Scientist: The target is a macroglobulin domain-containing protein from Chloroflexota, possibly just one domain of it.

Target sequence: MDIFFTNPNDIPLPPNEVKIRALRAEPYPDKKRIRIYLEVTPFQKRPFGELVISDEDGIQVAIANIIEPMSNRIEVVLHIRKENPVGKYTLKATISFADEMEEGQRNAEKIVRPEFYTVDTMETSFEIVE

Starting minibinder: RYYRTVIITYWFDERTGRLYADAEYFYYDEYGREIGYEEYDMRIEELPRRYRERIEESYRRRR

Predicted structure:
């Protein structure tokens, strides 16, 4: 049986095959806003994304939740509200999906709430300078 | 048929000692064209509990 393919990079993938392709953070000159670019593989189902910025002391200073994006290329602006924002930061991205059909089992005897499962993570660092 | 993307951002402000959040809702038609947009400041109690706890726990460990 022959399977016809388009460009492999354009084929939407099932949840367990979705990967993060790129993760970048670019501080704005104002030392407050951080432009984040997140690219994932094309997806058959729209994922849940989480972006977490931590400072050098490991304090989580900003978080974004990206719920069911339409595009596999995502831009988000996060704000850092530190008195002195200069320093090094870690950005972590997490892509997850909900368990789909455990919800269809709630007629059994109890309501089952969906659980999220992580399919990929990626980290990068950036620095805010004077 | 419509689709919705939600982006929730939140941060800890050292000057006030408070958590802040903002929610953006993007609405699309069946062809993926954006047809609507809403933005709301979120109250702390409206944050997903696990995210609020992660930030608060991080700051508690620093104290």
């Amino acid at each position: 049986m022959d399977i016809f393919f388009t460009n492999p990079n354009d084929i939407p993938l099932p949840p367990n095959e979705v990967k993060i392709r790129a993760l970048r953070a670019e501080p704005y000159p104002d030392k407050k806003r951080i432009r984040i670019y997140l690219e994932v593989t094309p997806f058959q189902k729209r994922p849940f994304g989480e972006l977490v910025i931590s400072d050098e002391d490991g304090i989580q200073v900003a978080i974004a939740n990206i719920i069911e994006p339409m595009s596999n290329r995502i831009e988000v602006v996060l704000h850092i509200r530190k008195e002195n924002p200069v320093g090094k930061y870690t950005l972590k991205a997490t892509i997850s999906f909900a368990d789909e059909m455990e919800e269809g089992q709630r007629n059994a005897e109890k309501i089952v709430r969906p659980e999220f499962y992580t399919v990929d993570t990626m980290e990068t660092s950036f620095e805010i300078v004077e | 048929r419509y689709y919705r993307t939600v982006i929730i951002t939140y941060w800890f402000d050292e000057r006030t000692g408070r958590l802040y959040a903002d929610a953006e809702y993007f609405y699309y038609d069946e062809y993926g064209r954006e047809i609507g947009y809403e933005e709301y400041d979120m109250r702390i109690e409206e944050l997903p509990r696990r995210y609020r706890e992660r930030i608060e726990e991080s700051y508690r460990r620093r104290r």

Colleague: Every structure here is computed, and every effect on binding is a prediction model's judgment of the interface, not a measurement.

Scientist: The first step changes the binder's Arg4 to Lys, Ile7 to Arg, Tyr10 to His and Tyr28 to Asp. What happens?

Colleague: The calculation strongly disfavors the set. The binder shifts, and its Tyr3 and position 28 both leave the target's Met70, although Lys4 now meets it. Arg7 brings charge against the target's hydrophobic Ile66 and Val76, while His10 keeps the tyrosine's contacts. Poorer nonpolar packing may be the cost, but no single change can be blamed.

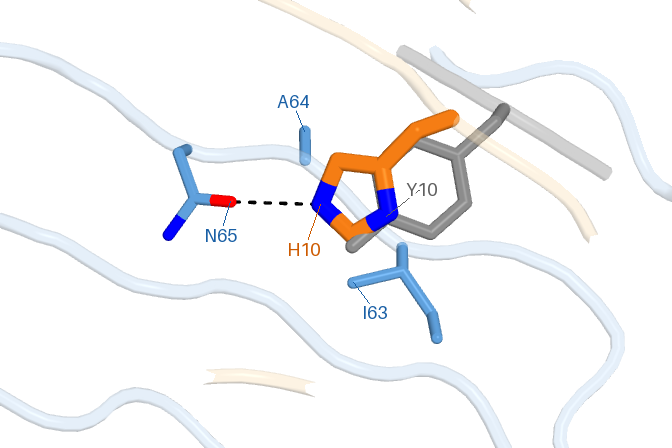
Tyr10 to His, with the old side chain gray, the new one orange and the target's Ile63, Ala64 and Asn65 blue. Throughout, dashed lines are the polar contacts of just the one model drawn; the text counts only contacts that most of the models share.

Scientist: What about Thr9 to Glu, in the binder's first strand?

Colleague: That is favored by the calculation and becomes the parent sequence. Threonine rests against the target's Ala64 and Leu78. With a shift in pose, the longer glutamate keeps Leu78 and hydrogen bonds to both the side chain and backbone of the target's His79, which may explain the gain.

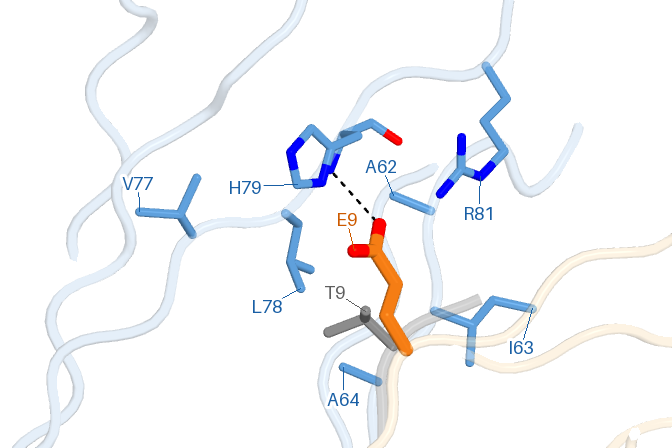
Thr9 to Glu, near the target's Ala64, Leu78 and His79.

Scientist: And reversing that charge, Glu9 to Lys?

Colleague: It is disfavored, so Glu9 stays. Lysine still touches the target's Leu78 but trades the His79 bonds for one to the Val77 backbone. The binder moves, and its Ile7, Tyr51 and Arg54 lose hydrophobic contacts. A positive group seems to suit this site poorly.

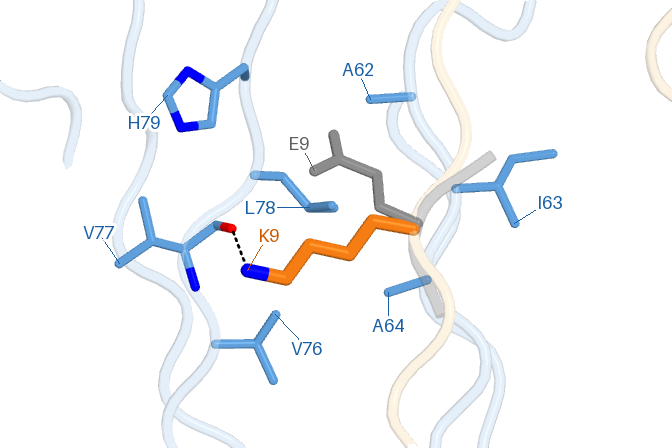
Glu9 to Lys, near the target's Val77, Leu78 and His79.

Scientist: Farther along the strand, how does Trp11 to Tyr fare?

Colleague: The calculation sees little difference, and the parent sequence stands. Either ring lies against the target's Arg81, so the smaller aromatic seems sufficient.

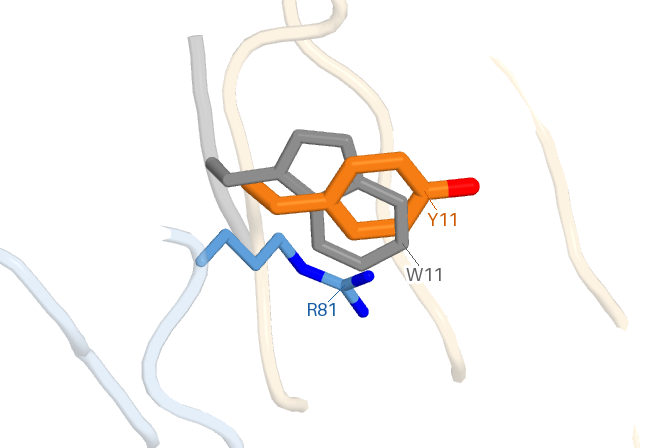
Trp11 to Tyr, beside the target's Arg81.

Scientist: What if it is Trp11 to Glu?

Colleague: The calculation disfavors that, and tryptophan remains. Glutamate keeps contact with the target's Arg81 and even adds a salt bridge. Perhaps a broad ring against arginine is worth more than a charge pair that competes with water.

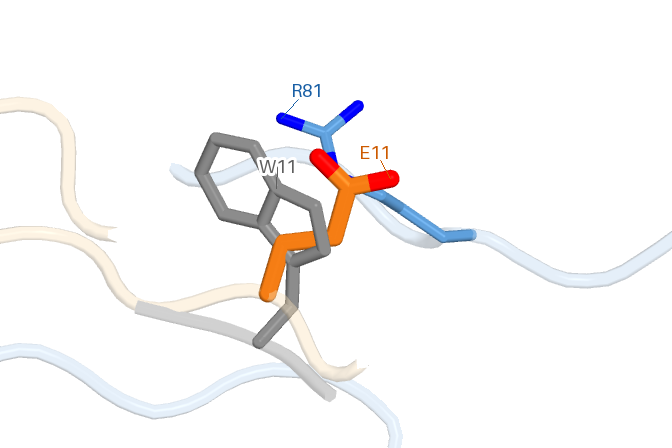
Trp11 to Glu, beside the target's Arg81.

Scientist: Near the start of that strand, what does Arg4 to Ala do?

Colleague: The result is neutral and is not carried forward. Residue 4 hydrogen bonds to the target's Arg46 through its own backbone, which alanine does just as well.

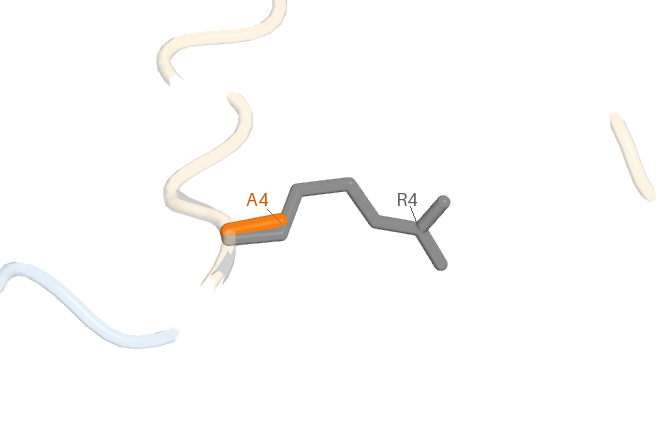
Arg4 to Ala, with no target residue close enough to be drawn.

Scientist: How about Tyr10 to Glu?

Colleague: This change is favored and enters the parent sequence. Both residues pair with the target's Ile63 backbone and lie against that residue. The differences appear in the binder's helix, where Arg50 gains a salt bridge to the target's Glu68 and Arg54 gains a hydrogen bond to its Asn65. The benefit may therefore be indirect.

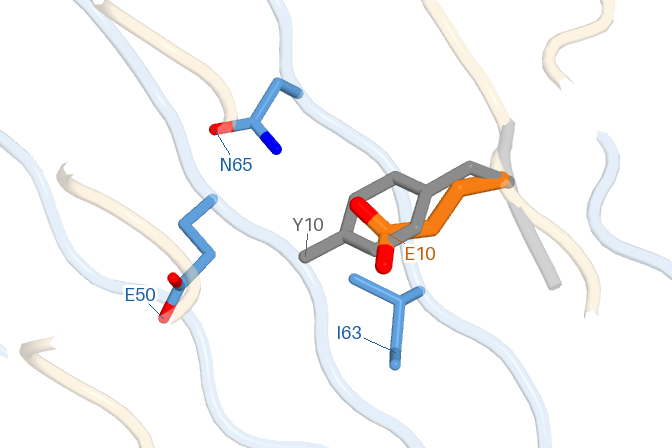
Tyr10 to Glu, near the target's Glu50, Ile63 and Asn65.

Scientist: Within that helix, what comes of Ile55 to Phe?

Colleague: It is heavily disfavored by the calculation, so isoleucine stays. Ile55 sits against the target's Asn65, whereas phenylalanine hardly reaches it, and the binder's Arg50 loses its salt bridge. The bulky ring may disturb how the helix settles on the target.

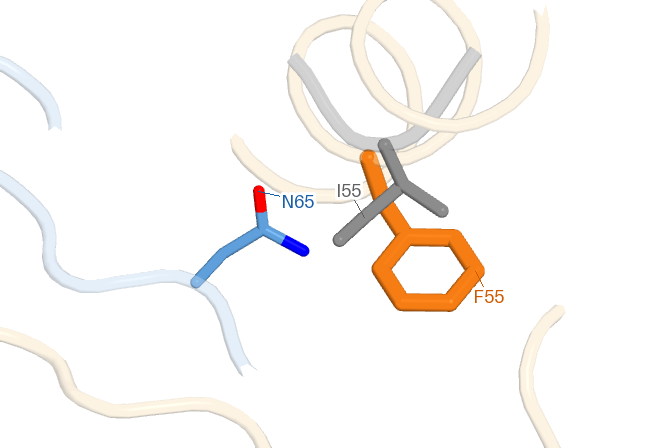
Ile55 to Phe, beside the target's Asn65.

Scientist: And the binder's Arg50 to Gln?

Colleague: It is neither favored nor disfavored, and the parent sequence holds. Glutamine gives up the salt bridge to the target's Glu68 and finds no lasting partner. That bridge thus seems dispensable, and unlikely by itself to explain the previous two outcomes.

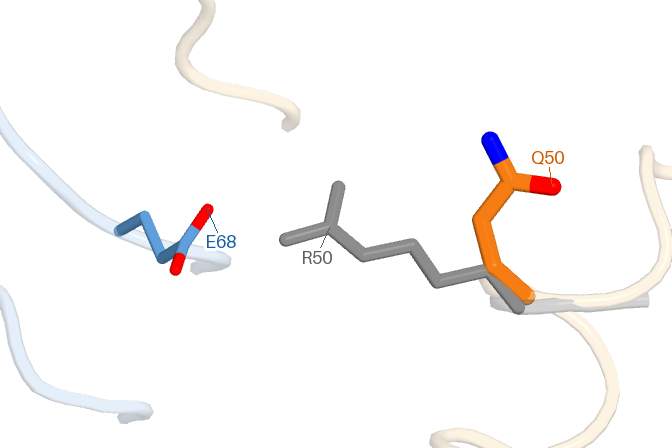
Arg50 to Gln, near the target's Glu68.

Scientist: What does Glu53 to Arg do in the same helix?

Colleague: The prediction is essentially level, so Glu53 is kept. Glutamate lies against Arg113 in a target loop, while arginine hydrogen bonds to the backbone of neighboring Val112. The position appears to accept either charge.

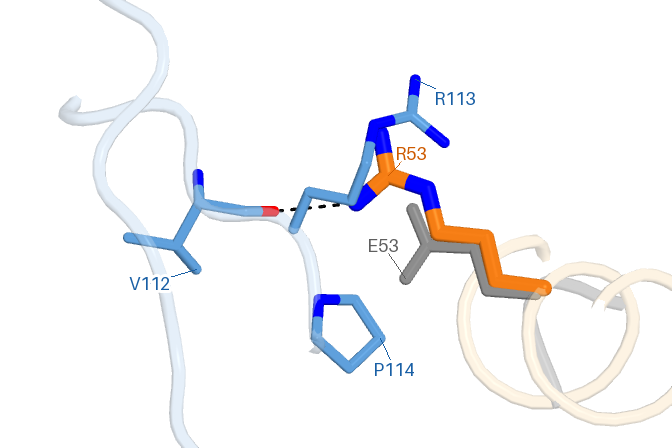
Glu53 to Arg, near the target's Val112, Arg113 and Pro114.

Scientist: Next door, what about Arg54 to Ala?

Colleague: The calculation is indifferent, and arginine stays. Alanine loses hydrogen bonds to the target's Gly49, Asn65 and Ser96 but still touches its hydrophobic Phe48, Ile67 and Phe116. The binder's Arg61 also gains a salt bridge to the target's Glu50. Retained packing and new contacts may offset the loss.

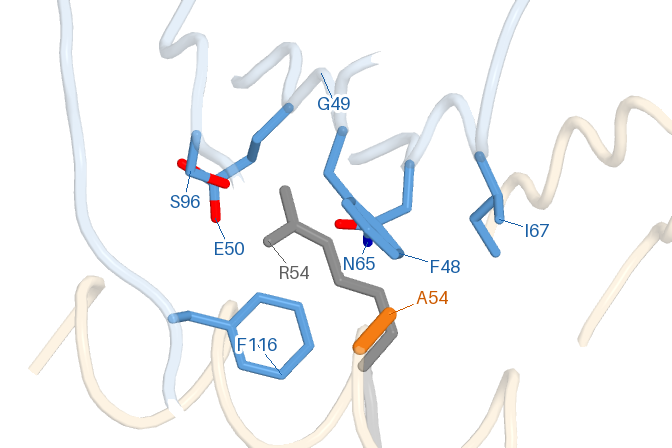
Arg54 to Ala, near the target's Phe48, Asn65, Ile67 and Phe116.

Scientist: Back on the first strand, how does Glu9 to Ala go?

Colleague: Alanine is disfavored and is dropped. It gives up the target's Leu78 and both bonds to His79, and only grazes Ile63 and Ala64. A methyl group apparently offers too little here.

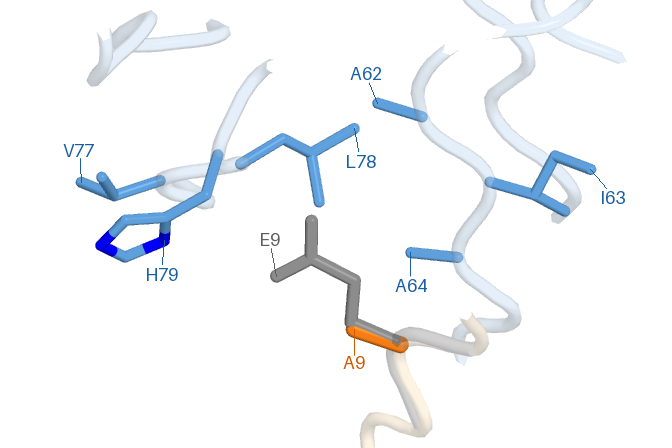
Glu9 to Ala, near the target's Ile63, Ala64, Leu78 and His79.

Scientist: Suppose one step combines Glu10 to Tyr, Asp41 to Tyr, Arg50 to Tyr and Arg62 to Asn?

Colleague: The calculation favors the combination, making it the parent sequence. In the binder's helix, Tyr50 replaces the salt bridge to the target's Glu68 with a hydrogen bond and packing. Asn62 likewise swaps a salt bridge to the target's Glu50 for a hydrogen bond, staying with Gln60 and Ile63 but leaving Val52. The binder's restored Tyr10 keeps the Ile63 pairing, and its third-strand residue 41 has no stable target contact before or after. None can be credited alone, though Glu10 is evidently not required in this setting.

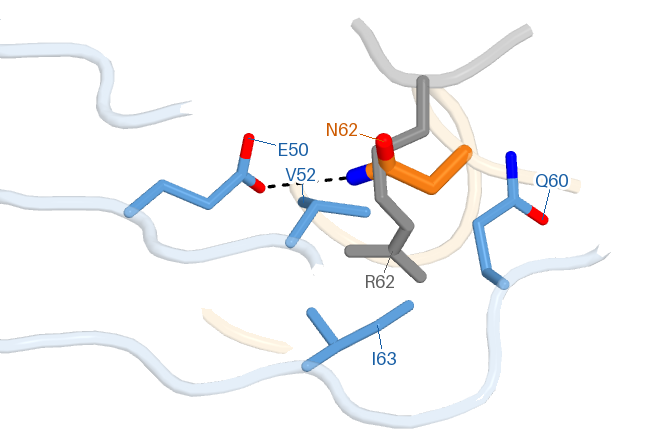
Arg62 to Asn, near the target's Glu50, Val52, Gln60 and Ile63.

Scientist: On the binder's second strand, what about Tyr28 to Phe?

Colleague: There is no real movement, and tyrosine is retained. Both rings rest on the target's Met70, suggesting that the hydroxyl adds little.

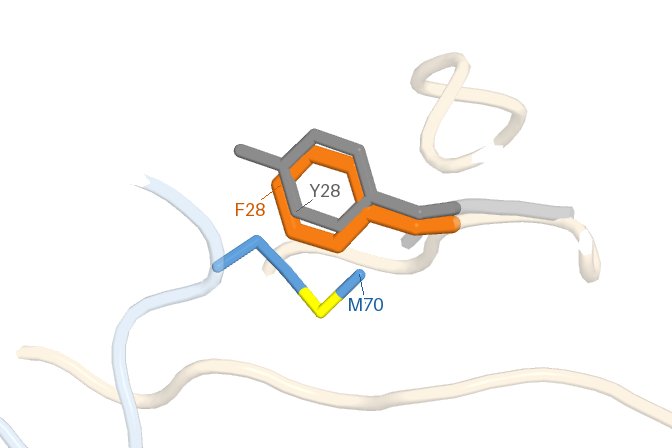
Tyr28 to Phe, beside the target's Met70.

Scientist: How does Glu9 to Ser turn out?

Colleague: It comes out about even, leaving Glu9 in place. Serine loses the bonds to the target's His79 and only brushes Ile63, Ala64 and Leu78. The contacts don't explain why it is tolerated when alanine is not, though the parent sequence differs between those steps. The His79 bonds cannot be called essential.

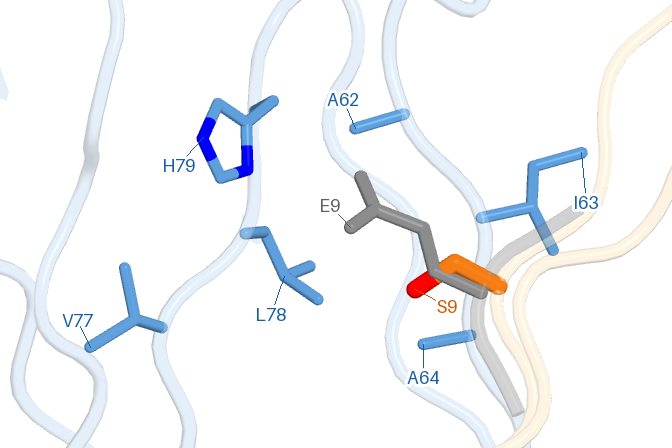
Glu9 to Ser, near the target's Ala64, Leu78 and His79.

Scientist: And Tyr3 to Trp, in the first strand?

Colleague: The calculation has no preference, so the change is not kept. Tyrosine touches the target's Arg46 and Met70, while tryptophan holds only Met70. The Arg46 contact seems to be expendable.

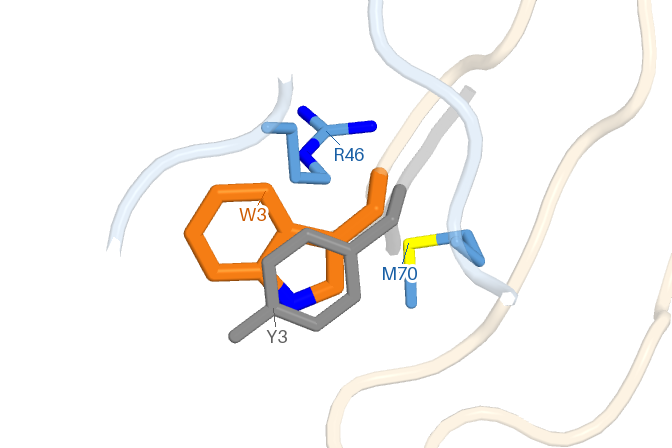
Tyr3 to Trp, near the target's Arg46 and Met70.

Scientist: What about Tyr3 to Phe?

Colleague: That is a tie, and the parent sequence is unchanged. Phenylalanine preserves both target contacts. All three aromatics cover Met70, in keeping with methionine's tendency to nestle against rings.

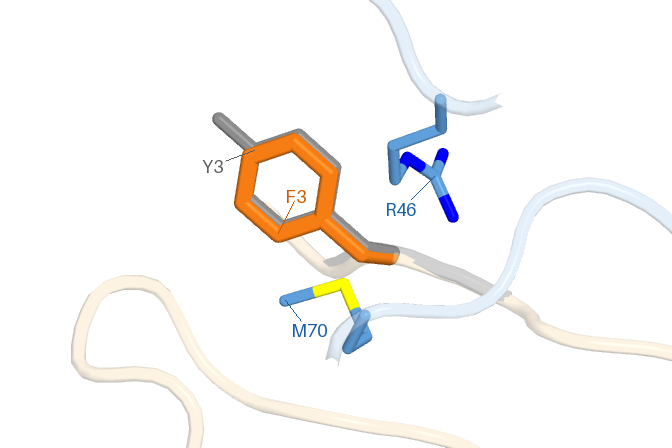
Tyr3 to Phe, near the target's Arg46 and Met70.

Scientist: What happens with Glu9 to Arg?

Colleague: Arginine is disfavored by the calculation, so glutamate remains. Like lysine, it keeps the target's Leu78 but bonds to the Val77 backbone instead of His79. The binder's Tyr50 also stops packing against the target's Glu68. This supports the inference that long positive side chains fit badly here.

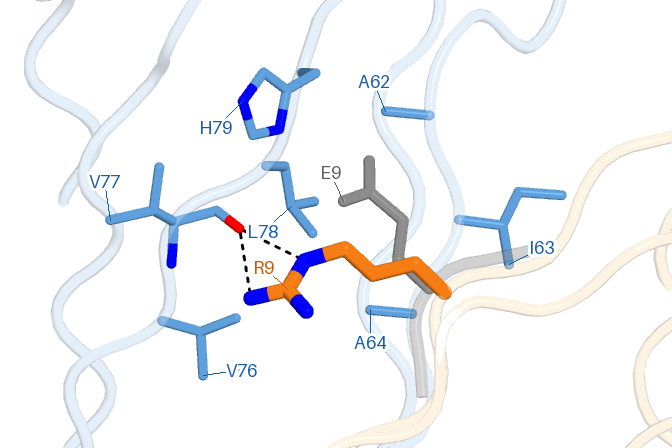
Glu9 to Arg, near the target's Val77, Leu78 and His79.

Scientist: Which design comes out best overall?

Colleague: The one carrying Thr9 to Glu, Asp41 to Tyr, Arg50 to Tyr and Arg62 to Asn, with position 10 back to tyrosine. It is strongly favored over the start, and its interface is predicted with confidence.

Final sequence: RYYRTVIIEYWFDERTGRLYADAEYFYYDEYGREIGYEEYYMRIEELPRYYRERIEESYRRNR

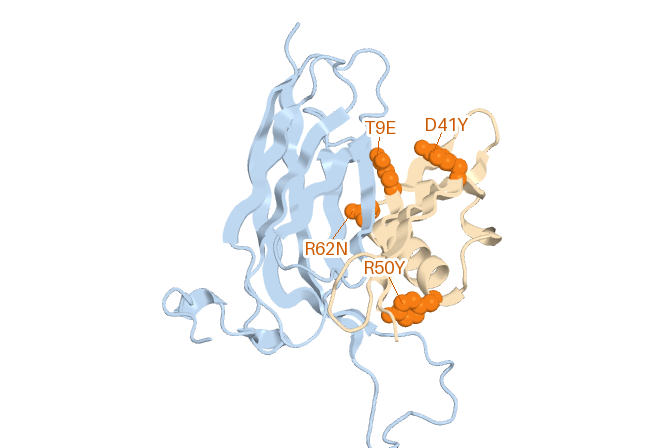
The final complex, with the target pale blue, the binder pale orange and side chains that differ from the start as orange spheres.

Scientist: So what does this target want from a binder?

Colleague: The predictions favor a strand that extends the target's sheet, with the binder's Val6, Ile8 and Tyr10 pairing with the backbone of the target's Ile67, Asn65 and Ile63. Along it, the binder's Val6, Ile7 and Ile8 supply nonpolar packing on the target's Ile67 and Val76. Glutamate is favored at binder position 9, facing the target's Leu78 and His79, with serine tolerated. Aromatics suit binder positions 3 and 28 over the target's Met70, and position 11 against its Arg81.

The binder's helix covers the target's Phe48, Ile67 and Phe116 through Tyr51 and residue 54, and meets its Asn65 through Ile55. The binder's Tyr50 and Asn62 add hydrogen bonds but are favored only as part of a group, while its positions 4, 53 and 54 tolerate very different side chains.

The calculation argues against lysine, arginine or alanine at binder position 9, glutamate at 11 and phenylalanine at 55. It also gives little reason to chase salt bridges, since gaining one can accompany a poorer prediction and losing one can cost nothing.